Engineer: The target is a bacterial 5-keto-4-deoxy-D-glucarate aldolase: MSETFKQRLKSGEEVLLLITSITTGRTELEDSLALGSYDAIFIDGQHSTFSEERLEQFCSVTEDLGVPTQIRIPHTRLTYMAGRYCDFGLSSVMVPEVMEEASVDEAIEYFYYGTLGRRSWGGASRAGAKHFDTSSDQYRLEYANWWNNFGVLCVQLESVEGVTRARKFAMKEGIDYLAFGPNDLMFNLERHPGYSLKTVKECVLNVADQVKDLGVPLCWAIPTTAENRDEYRELGISVFWEGSQLNE

The starting binder is a nanobody: QVQLQESGGGLVQAGGSLRLSCAASGRTFRIRSSGWFRQAPGKEREFVAAVSWFFGFTYYADSVKGRFTISRDNAKNTVFLQMNSLKPEDTAVYYCAGANGFKNVVDPDDWDYWGKGTQVTVSS

Structure prediction before any mutation:
């Protein structure tokens, strides 16, 4: 039995993502992947430039390397594009700055095929497509079922609204994990001095309590090292980011 | 470094079953695909079965579909090949293989780590 990124999230075991640039070449990716036990590669479409062509080329490389790729999309308002980005070979989407349930509903709607969502069918570069008999009358349905059980959808909490509503987001079918944006959450807390929680740590503990019975893991969306993870594990974090361990 | 060691080979009558094991040691997190190949005397090494760990797909050679099953121990360091309804044509040395990524599963050159092999002999 294989252990996909989605299955590892559901298992409650620790999950580690390799953070890299969309411009990182195959050799450097191979060398980085050889130094750690990574469940996926993360690229940042919010704070880094990319083109859809480069995304397609990058995902072709990472699929050949046998590792799923997640992008953080440029903005919450581009959530309707989730399925399109997945047509270029992504296995996973992180939606930044989620503040309301409508954004989560939209993410599910465009990330998953029927009947869970309504992601549009098409494209030549979909993740895993080369493993299917594309001439089969059953191809569309077999792929869609596989995708709905394979693809990983994450929403990011970086506001008092997101923290307050975290359980409502986590209860929705199709949300695999929640991630904290700690720096933007800190800015947001400073704008809301009347909020009952005053620190990012308090917010993490509160969200962990909100979701403790749901089996939805939590991510610290800032790079960590093996040496500094214990404090986050104690708060209930089990999904981590790590930069390349290659020496210079 | 990754080391692979097969076990479970032997002599079995036609129609019988065997279960091969492949224990991995060393930097096992480098293994992203696992597979089994076999080589009969005078023949080229041929693909038997494979699994892509991160994408969750299994692959089988047409000659073994429905009879052989590739699987993994819950402890994650051992890969198995359950061989049922064995035929004399299945007689070969069976090799465990591992790869650093997703590869063309049928091409032996696309696999990075190999075991030493275990003999399977199916008598009629």
């Amino acid at each position: 039995m294989s252990e996909t990124f989605k299955q590892r999230l559901k298992s409650g075991e620790e999950v580690l993502l390799l953070i890299t640039s969309i411009t990182t070449g195959r050799t450097e990716l191979e060398d980085s992947l050889a130094l750690g036990s990574y469940d996926a590669i993360f690229i940042d479409g919010q704070h880094s430039t990319f083109s859809e062509e480069r995304l397609e080329q990058f995902c072709s490389v990472t699929e050949d390397l046998g590792v799923p790729t997640q992008i953080r999309i440029p903005h919450t308002r581009l959530t309707y594009m989730a399925g399109r980005y997945c047509d270029f070979g992504l296995s996973s989407v992180m939606v930044p700055e989620v503040m309301e349930e409508a954004s989560v509903d939209e993410a599910i709607e465009y990330f998953y095929y029927g009947t869970l969502g309504r992601r549009s069918w098409g494209g030549a570069s979909r993740a895993g497509a080369k493993h299917f008999d594309t001439s089969s009358d059953q191809y569309r349905l077999e792929y869609a079922n596989w995708w709905n059980n394979f693809g990983v959808l994450c929403v990011q909490l970086e506001s008092v609204e997101g923290v307050t509503r975290a359980r409502k987001f986590a209860m929705k079918e199709g949300i695999d994990y929640l991630a904290f944006g700690p720096n933007d959450l800190m800015f947001n807390l400073e704008r809301h001095p009347g909020y009952s929680l005053k620190t990012v740590k308090e917010c993490v503990l509160n969200v962990a309590d909100q979701v403790k019975d749901l089996g939805v893991p939590l991510c610290w969306a800032i790079p960590t090292t093996a040496e500094n993870r214990d404090e986050y594990r104690e708060l209930g974090i089990s999904v981590f980011w790590e930069g390349s361990q290659l020496n210079e | 470094q990754v080391q692979l060691q097969e076990s479970g080979g032997g002599l079995v009558q036609a129609g019988g079953s065997l279960r091969l094991s492949c224990a991995a040691s060393g930097r096992t997190f480098r293994i992203r695909s696992s597979g089994w190949f076999r080589q009969a005397p005078g023949k080229e090494r041929e693909f038997v079965a494979a699994v892509s760990w991160f994408f969750g797909f299994t692959y089988y050679a047409d000659s073994v579909k429905g009879r052989f099953t590739i699987s993994r121990d819950n402890a994650k360091n051992t890969v198995f090949l359950q061989m049922n309804s064995l035929k004399p044509e299945d007689t070969a040395v069976y090799y465990c293989a591992g790869a650093n990524g997703f590869k063309n599963v049928v091409d032996p050159d696309d696999w990075d780590y190999w075991g030493k092999g275990t003999q399977v002999t199916v008598s009629s």

How does it sit?

Analyst: Every structure and outcome here is computed, not measured. Numbering runs sequentially along each chain. The binder's CDR1 lies along target residues L33 to S37. In CDR2, F54 and F55 cover the target around G66, while F57 and Y59 meet target H131. CDR3 reaches target D64, and framework R72 pairs with target E3.

Engineer: Binder F102 rests on target H131 and makes a backbone hydrogen bond to D64. Would F102L give a poorer binder?

Analyst: No, it is predicted to be about as good. Leucine keeps the backbone bond but leaves H131, suggesting the ring is dispensable. The start remains the working design.

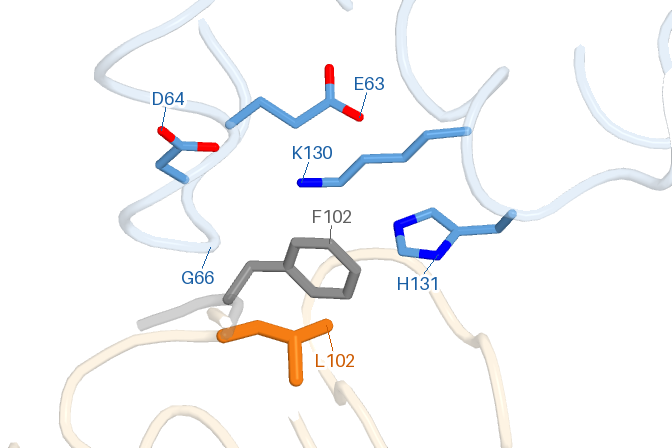
F102L near target D64 and H131, with the old side chain gray, the new orange and target residues blue. Here and below, any dashes link polar atoms that lie close in one sampled model; a bond that most other predictions lack is treated as absent in the text.

Engineer: Binder F57 nestles against target G128, H131, F132 and W146. How does binding shift, if at all, with F57E?

Analyst: Sharply downward in the prediction, with no reliable pose. A carboxylate probably suits this largely aromatic patch poorly.

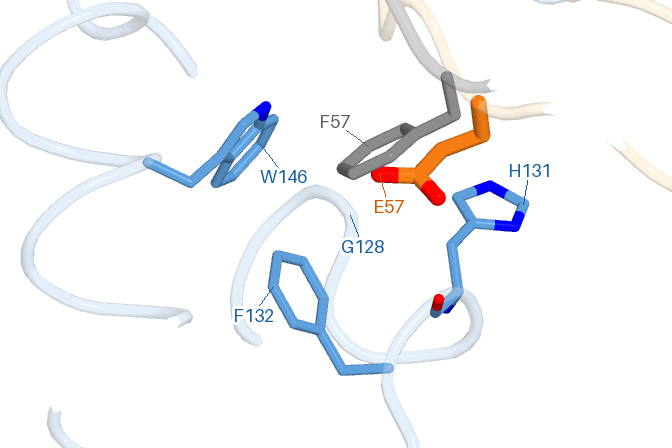
F57E with target G128, H131, F132 and W146.

Engineer: Binder G56, beside that same ring, has no stable contact. What does G56R with F57L do to the interaction?

Analyst: It is predicted to loosen greatly, and the binder's placement becomes uncertain. Leucine may underfill the patch, or arginine may crowd the loop; this trial cannot separate them.

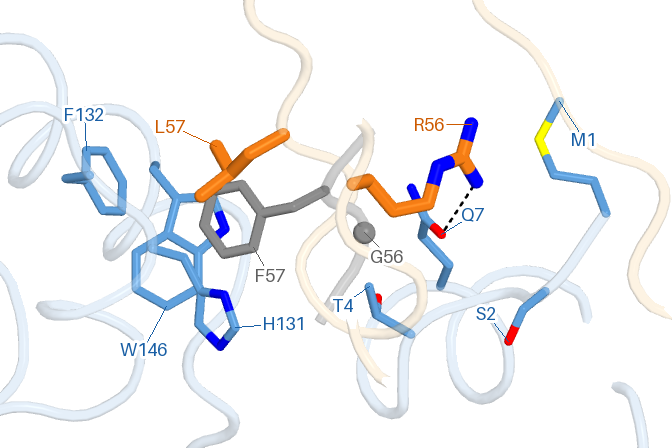
G56R and F57L near target T4, H131, F132 and W146.

Engineer: Binder W53 grazes target E3 and T4, and binder F54 lies on target G66 and P68. Would skipping W53M with F54L mean missing a better binder?

Analyst: No, predicted binding declines. No dependable pose emerges, so lost aromatic packing is only a possible cause.

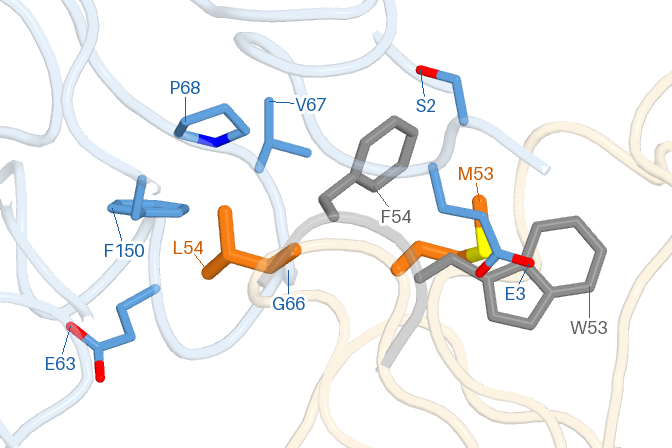
W53M and F54L near target E3, G66 and P68.

Engineer: Binder F29 covers target L35, G36 and S37, while binder N100 brushes target L65. Would you keep or drop F29L with N100G?

Analyst: Keep it; predicted binding improves greatly, and this becomes the working design. L29 sits on target A34, G36 and S37, and G100 hydrogen-bonds to target G66, backbone to backbone. Binder K103 gains a salt bridge to target D64. Glycine may let CDR3 settle closer, though neither mutation is tested alone.

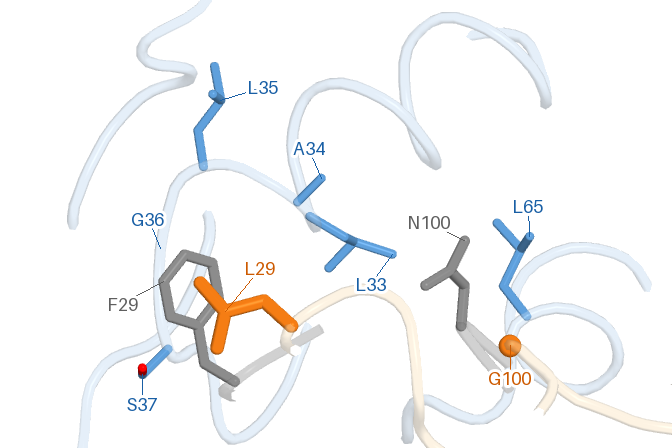
F29L and N100G near target A34, G36, S37 and L65.

Engineer: Binder R27 now lacks a steady partner. Before I order R27M, does it hurt binding?

Analyst: No, it is predicted to help, and it joins the working design. Methionine only skims target A34, so the contacts leave the gain unexplained.

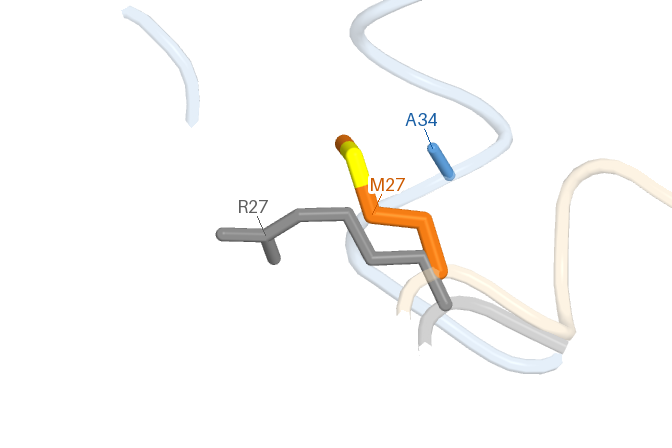
R27M beside target A34.

Engineer: Binder L29 now rests on target A34 and G36. Suppose L29G were present. Would the binder be poorer?

Analyst: Yes, the prediction is a poorer one. Glycine makes only glancing contact with target L33, A34 and G36, suggesting this surface needs a side chain to cover it.

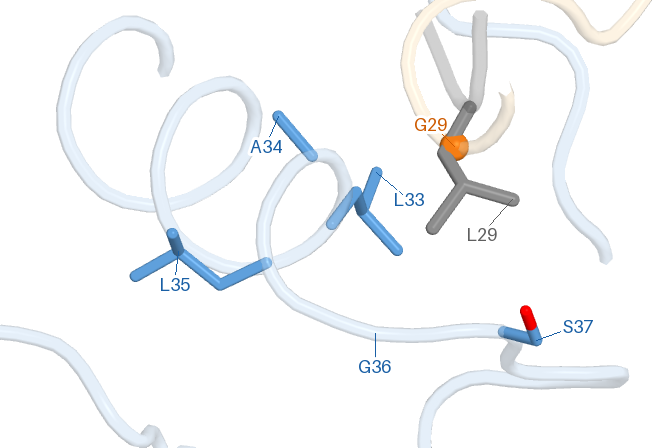
L29G along target L33 to S37.

Engineer: Binder F54 meets target D39 and P68, and binder G56 grazes target T4. Does binding shift with F54W plus G56D?

Analyst: Computed binding falls steeply. Yet W54 spreads over target E63, G66, V67, P68 and F150, and D56 hydrogen-bonds to target Q7. Binder K76 loses a salt bridge to target E3, and replacing glycine may strain the loop, but the cause is unclear.

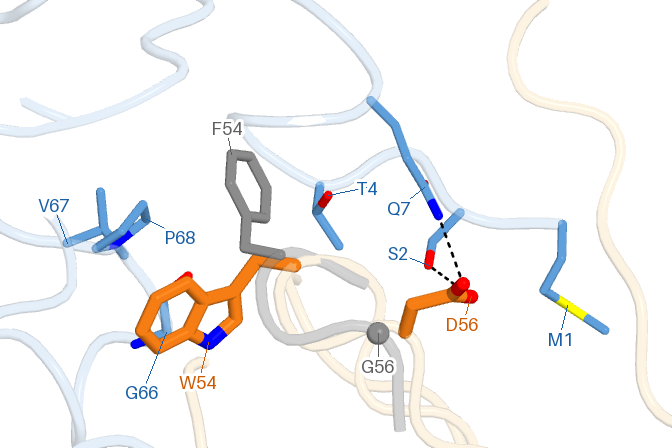
F54W and G56D near target Q7, G66, V67 and P68.

Engineer: Binder D110 has no lasting contact with the target. Say what D110S does to the interaction.

Analyst: It loosens the modelled interaction greatly. Serine makes no steady contact either, and binder K76 loses its bridge to target E3. An indirect effect on CDR3 shape is possible, but the contacts do not establish it.

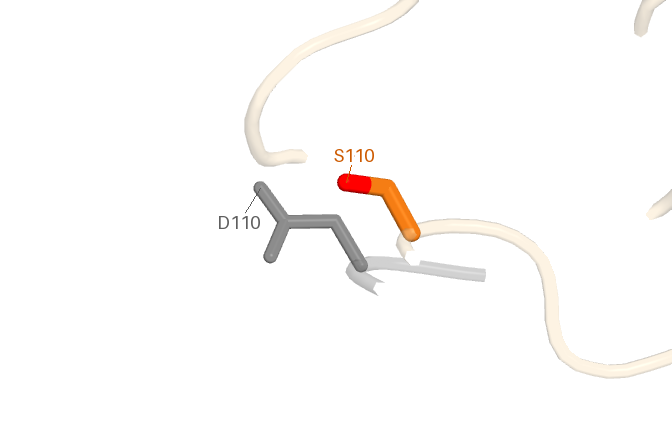
D110S, with no target residue close enough to draw.

Engineer: Binder F55 touches target E63, G66, V67, W146 and F150, with a backbone hydrogen bond to W146. If I leave F55I off the panel, do I miss a better binder?

Analyst: No, expected binding drops sharply. Isoleucine reaches only target H131 and W146, and the backbone bond disappears. Its shorter, branched side chain probably cannot span the site as the ring does.

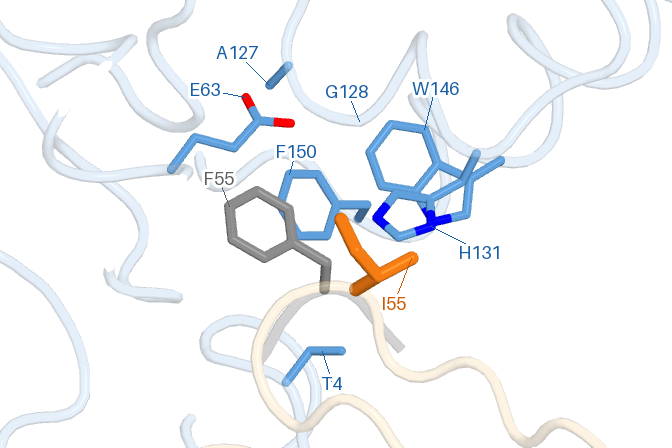
F55I near target E63, H131, W146 and F150.

Engineer: Binder R32 lies across target L33, G66 and V67 and hydrogen-bonds to the L65 backbone. Binder S52 brushes target H131. Keep or drop R32L with S52V?

Analyst: Drop it; predicted binding suffers badly, with no trustworthy pose. Leucine cannot supply arginine's side-chain hydrogen bond, though valine might also disturb CDR2.

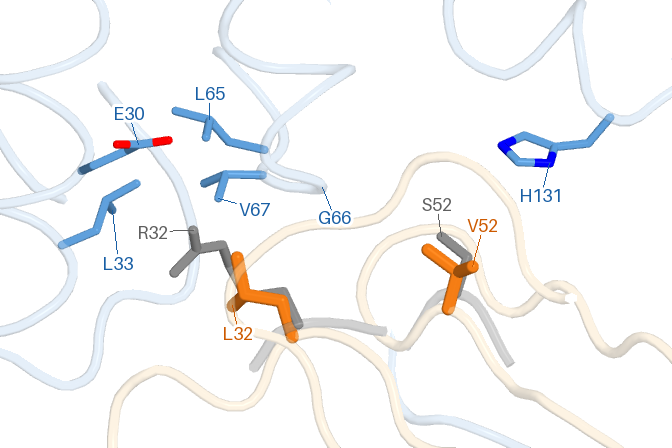
R32L and S52V near target L33, L65, V67 and H131.

Engineer: With binder L29 on target A34 and G36, and binder G56 just reaching target T4, would L29D plus G56F hurt binding?

Analyst: Yes, severely in the prediction, and the pose is unresolved. Charge may be unwelcome where leucine sits, or position 56 may need glycine's flexibility.

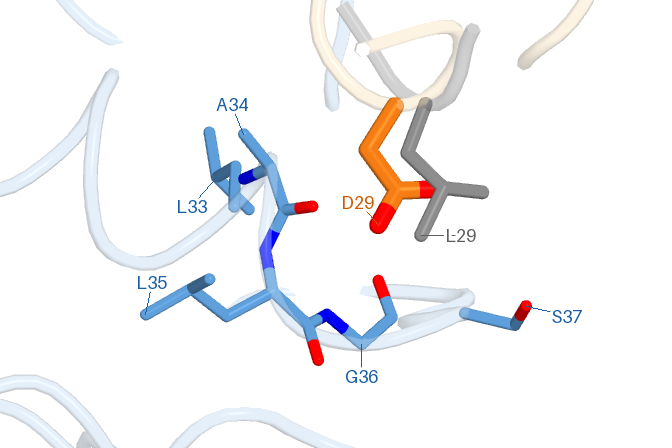
L29D laid onto the earlier design's pose, beside target L33 to S37.

Engineer: Binder R30 forms salt bridges with target E30 and D31 and leans on A34. Binder G56 still skims target T4. Would R30K with G56N make a poorer binder?

Analyst: Yes, it is predicted to be far poorer. K30 keeps A34 but loses the bridges, while N56 settles against target S2 and T4. Lysine may lack arginine's reach and geometry, although losing glycine could also matter.

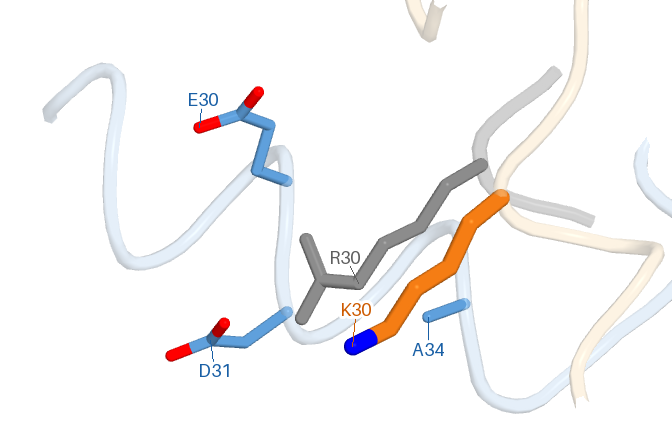
R30K with target E30, D31 and A34.

Engineer: Binder F102 touches target H131, and its backbone bonds to target K130. Binder V105 has no steady contact. How does binding respond to F102L with V105A?

Analyst: Predicted binding shifts upward, and both enter the working design. L102 only grazes K130 and H131, and A105 has no stable partner, so contacts do not explain it. F102L alone is neutral in the starting design, but that different background prevents crediting V105A.

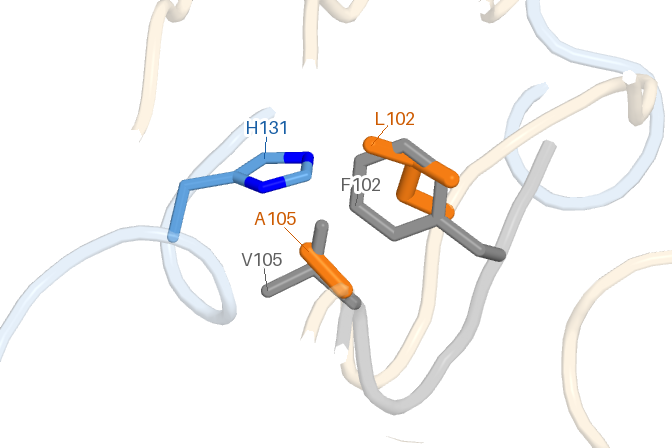
F102L and V105A with target H131.

Engineer: Binder S52 now has no steady contact, and F55 spans target E63, G66 to P68, W146 and F150. What does S52Q with F55L do?

Analyst: It greatly weakens the computed interaction. Q52 gains a hydrogen bond to target H131. L55 touches target G128, W146 and F150 but leaves the E63 to P68 stretch. That echoes F55I and suggests the ring matters, though glutamine may contribute.

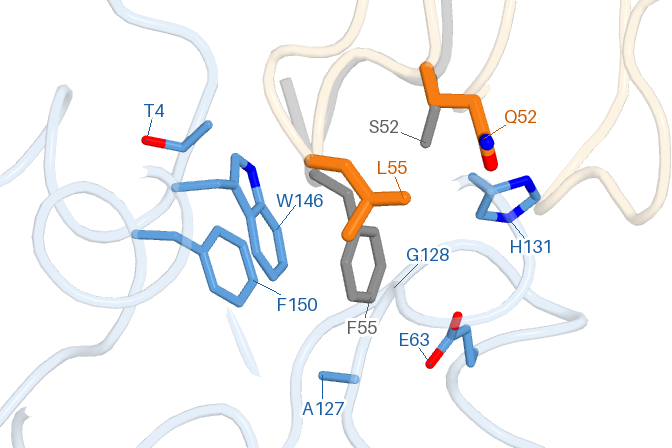
S52Q and F55L near target E63, H131, W146 and F150.

Engineer: Binder L29 still covers target A34 and G36, and binder R30 bridges to target E30 and D31. Would omitting L29F with R30Q cost me a better binder?

Analyst: No, predicted binding declines steeply. F29 covers target A34 through S37, but Q30 retains only A34. As with lysine, the lost salt bridges are a plausible cause, though not an isolated one.

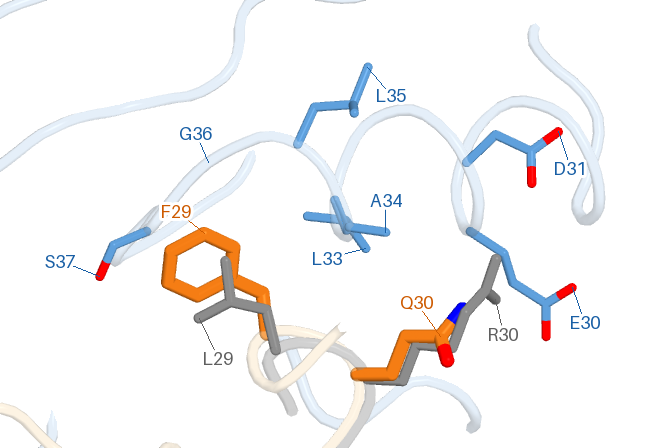
L29F and R30Q near target E30, D31, A34 and G36.

Engineer: Which design is best overall?

Analyst: The one carrying R27M, F29L, N100G, F102L and V105A, predicted to bind far better than the start, with a confidently modelled interface: QVQLQESGGGLVQAGGSLRLSCAASGMTLRIRSSGWFRQAPGKEREFVAAVSWFFGFTYYADSVKGRFTISRDNAKNTVFLQMNSLKPEDTAVYYCAGAGGLKNAVDPDDWDYWGKGTQVTVSS

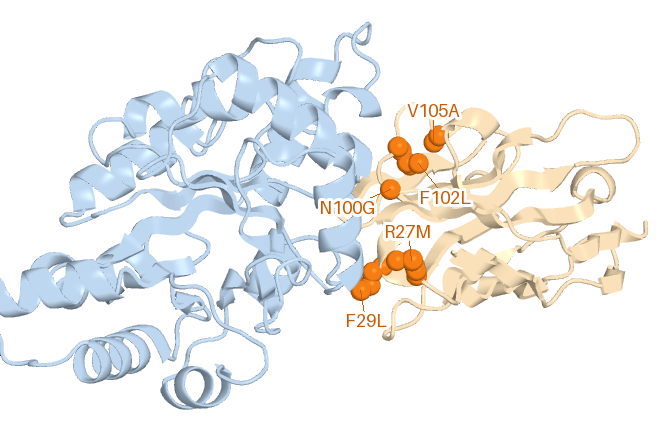
The final complex, with the target pale blue, the binder pale orange and side chains that differ from the start as orange spheres.

Engineer: What does this target want from a binder?

Analyst: The predictions favor an aromatic CDR2, with F55 spanning target E63 to P68 and W146, F57 against target H131, F132 and W146, and W53, F54 and Y59 alongside. In CDR1 they favor leucine at 29, arginine at 30 facing target E30 and D31, and arginine at 32 reaching the target's L65 backbone. In CDR3, glycine at 100 accompanies a salt bridge from K103 to target D64. Several of these preferences rest on paired mutations.

They argue against aliphatic replacements at binder position 55, negative charge at 57, glycine at 29 and serine at 110. Every pair that replaces binder G56 also fares badly, even when it adds contacts, so glycine is the safer choice there.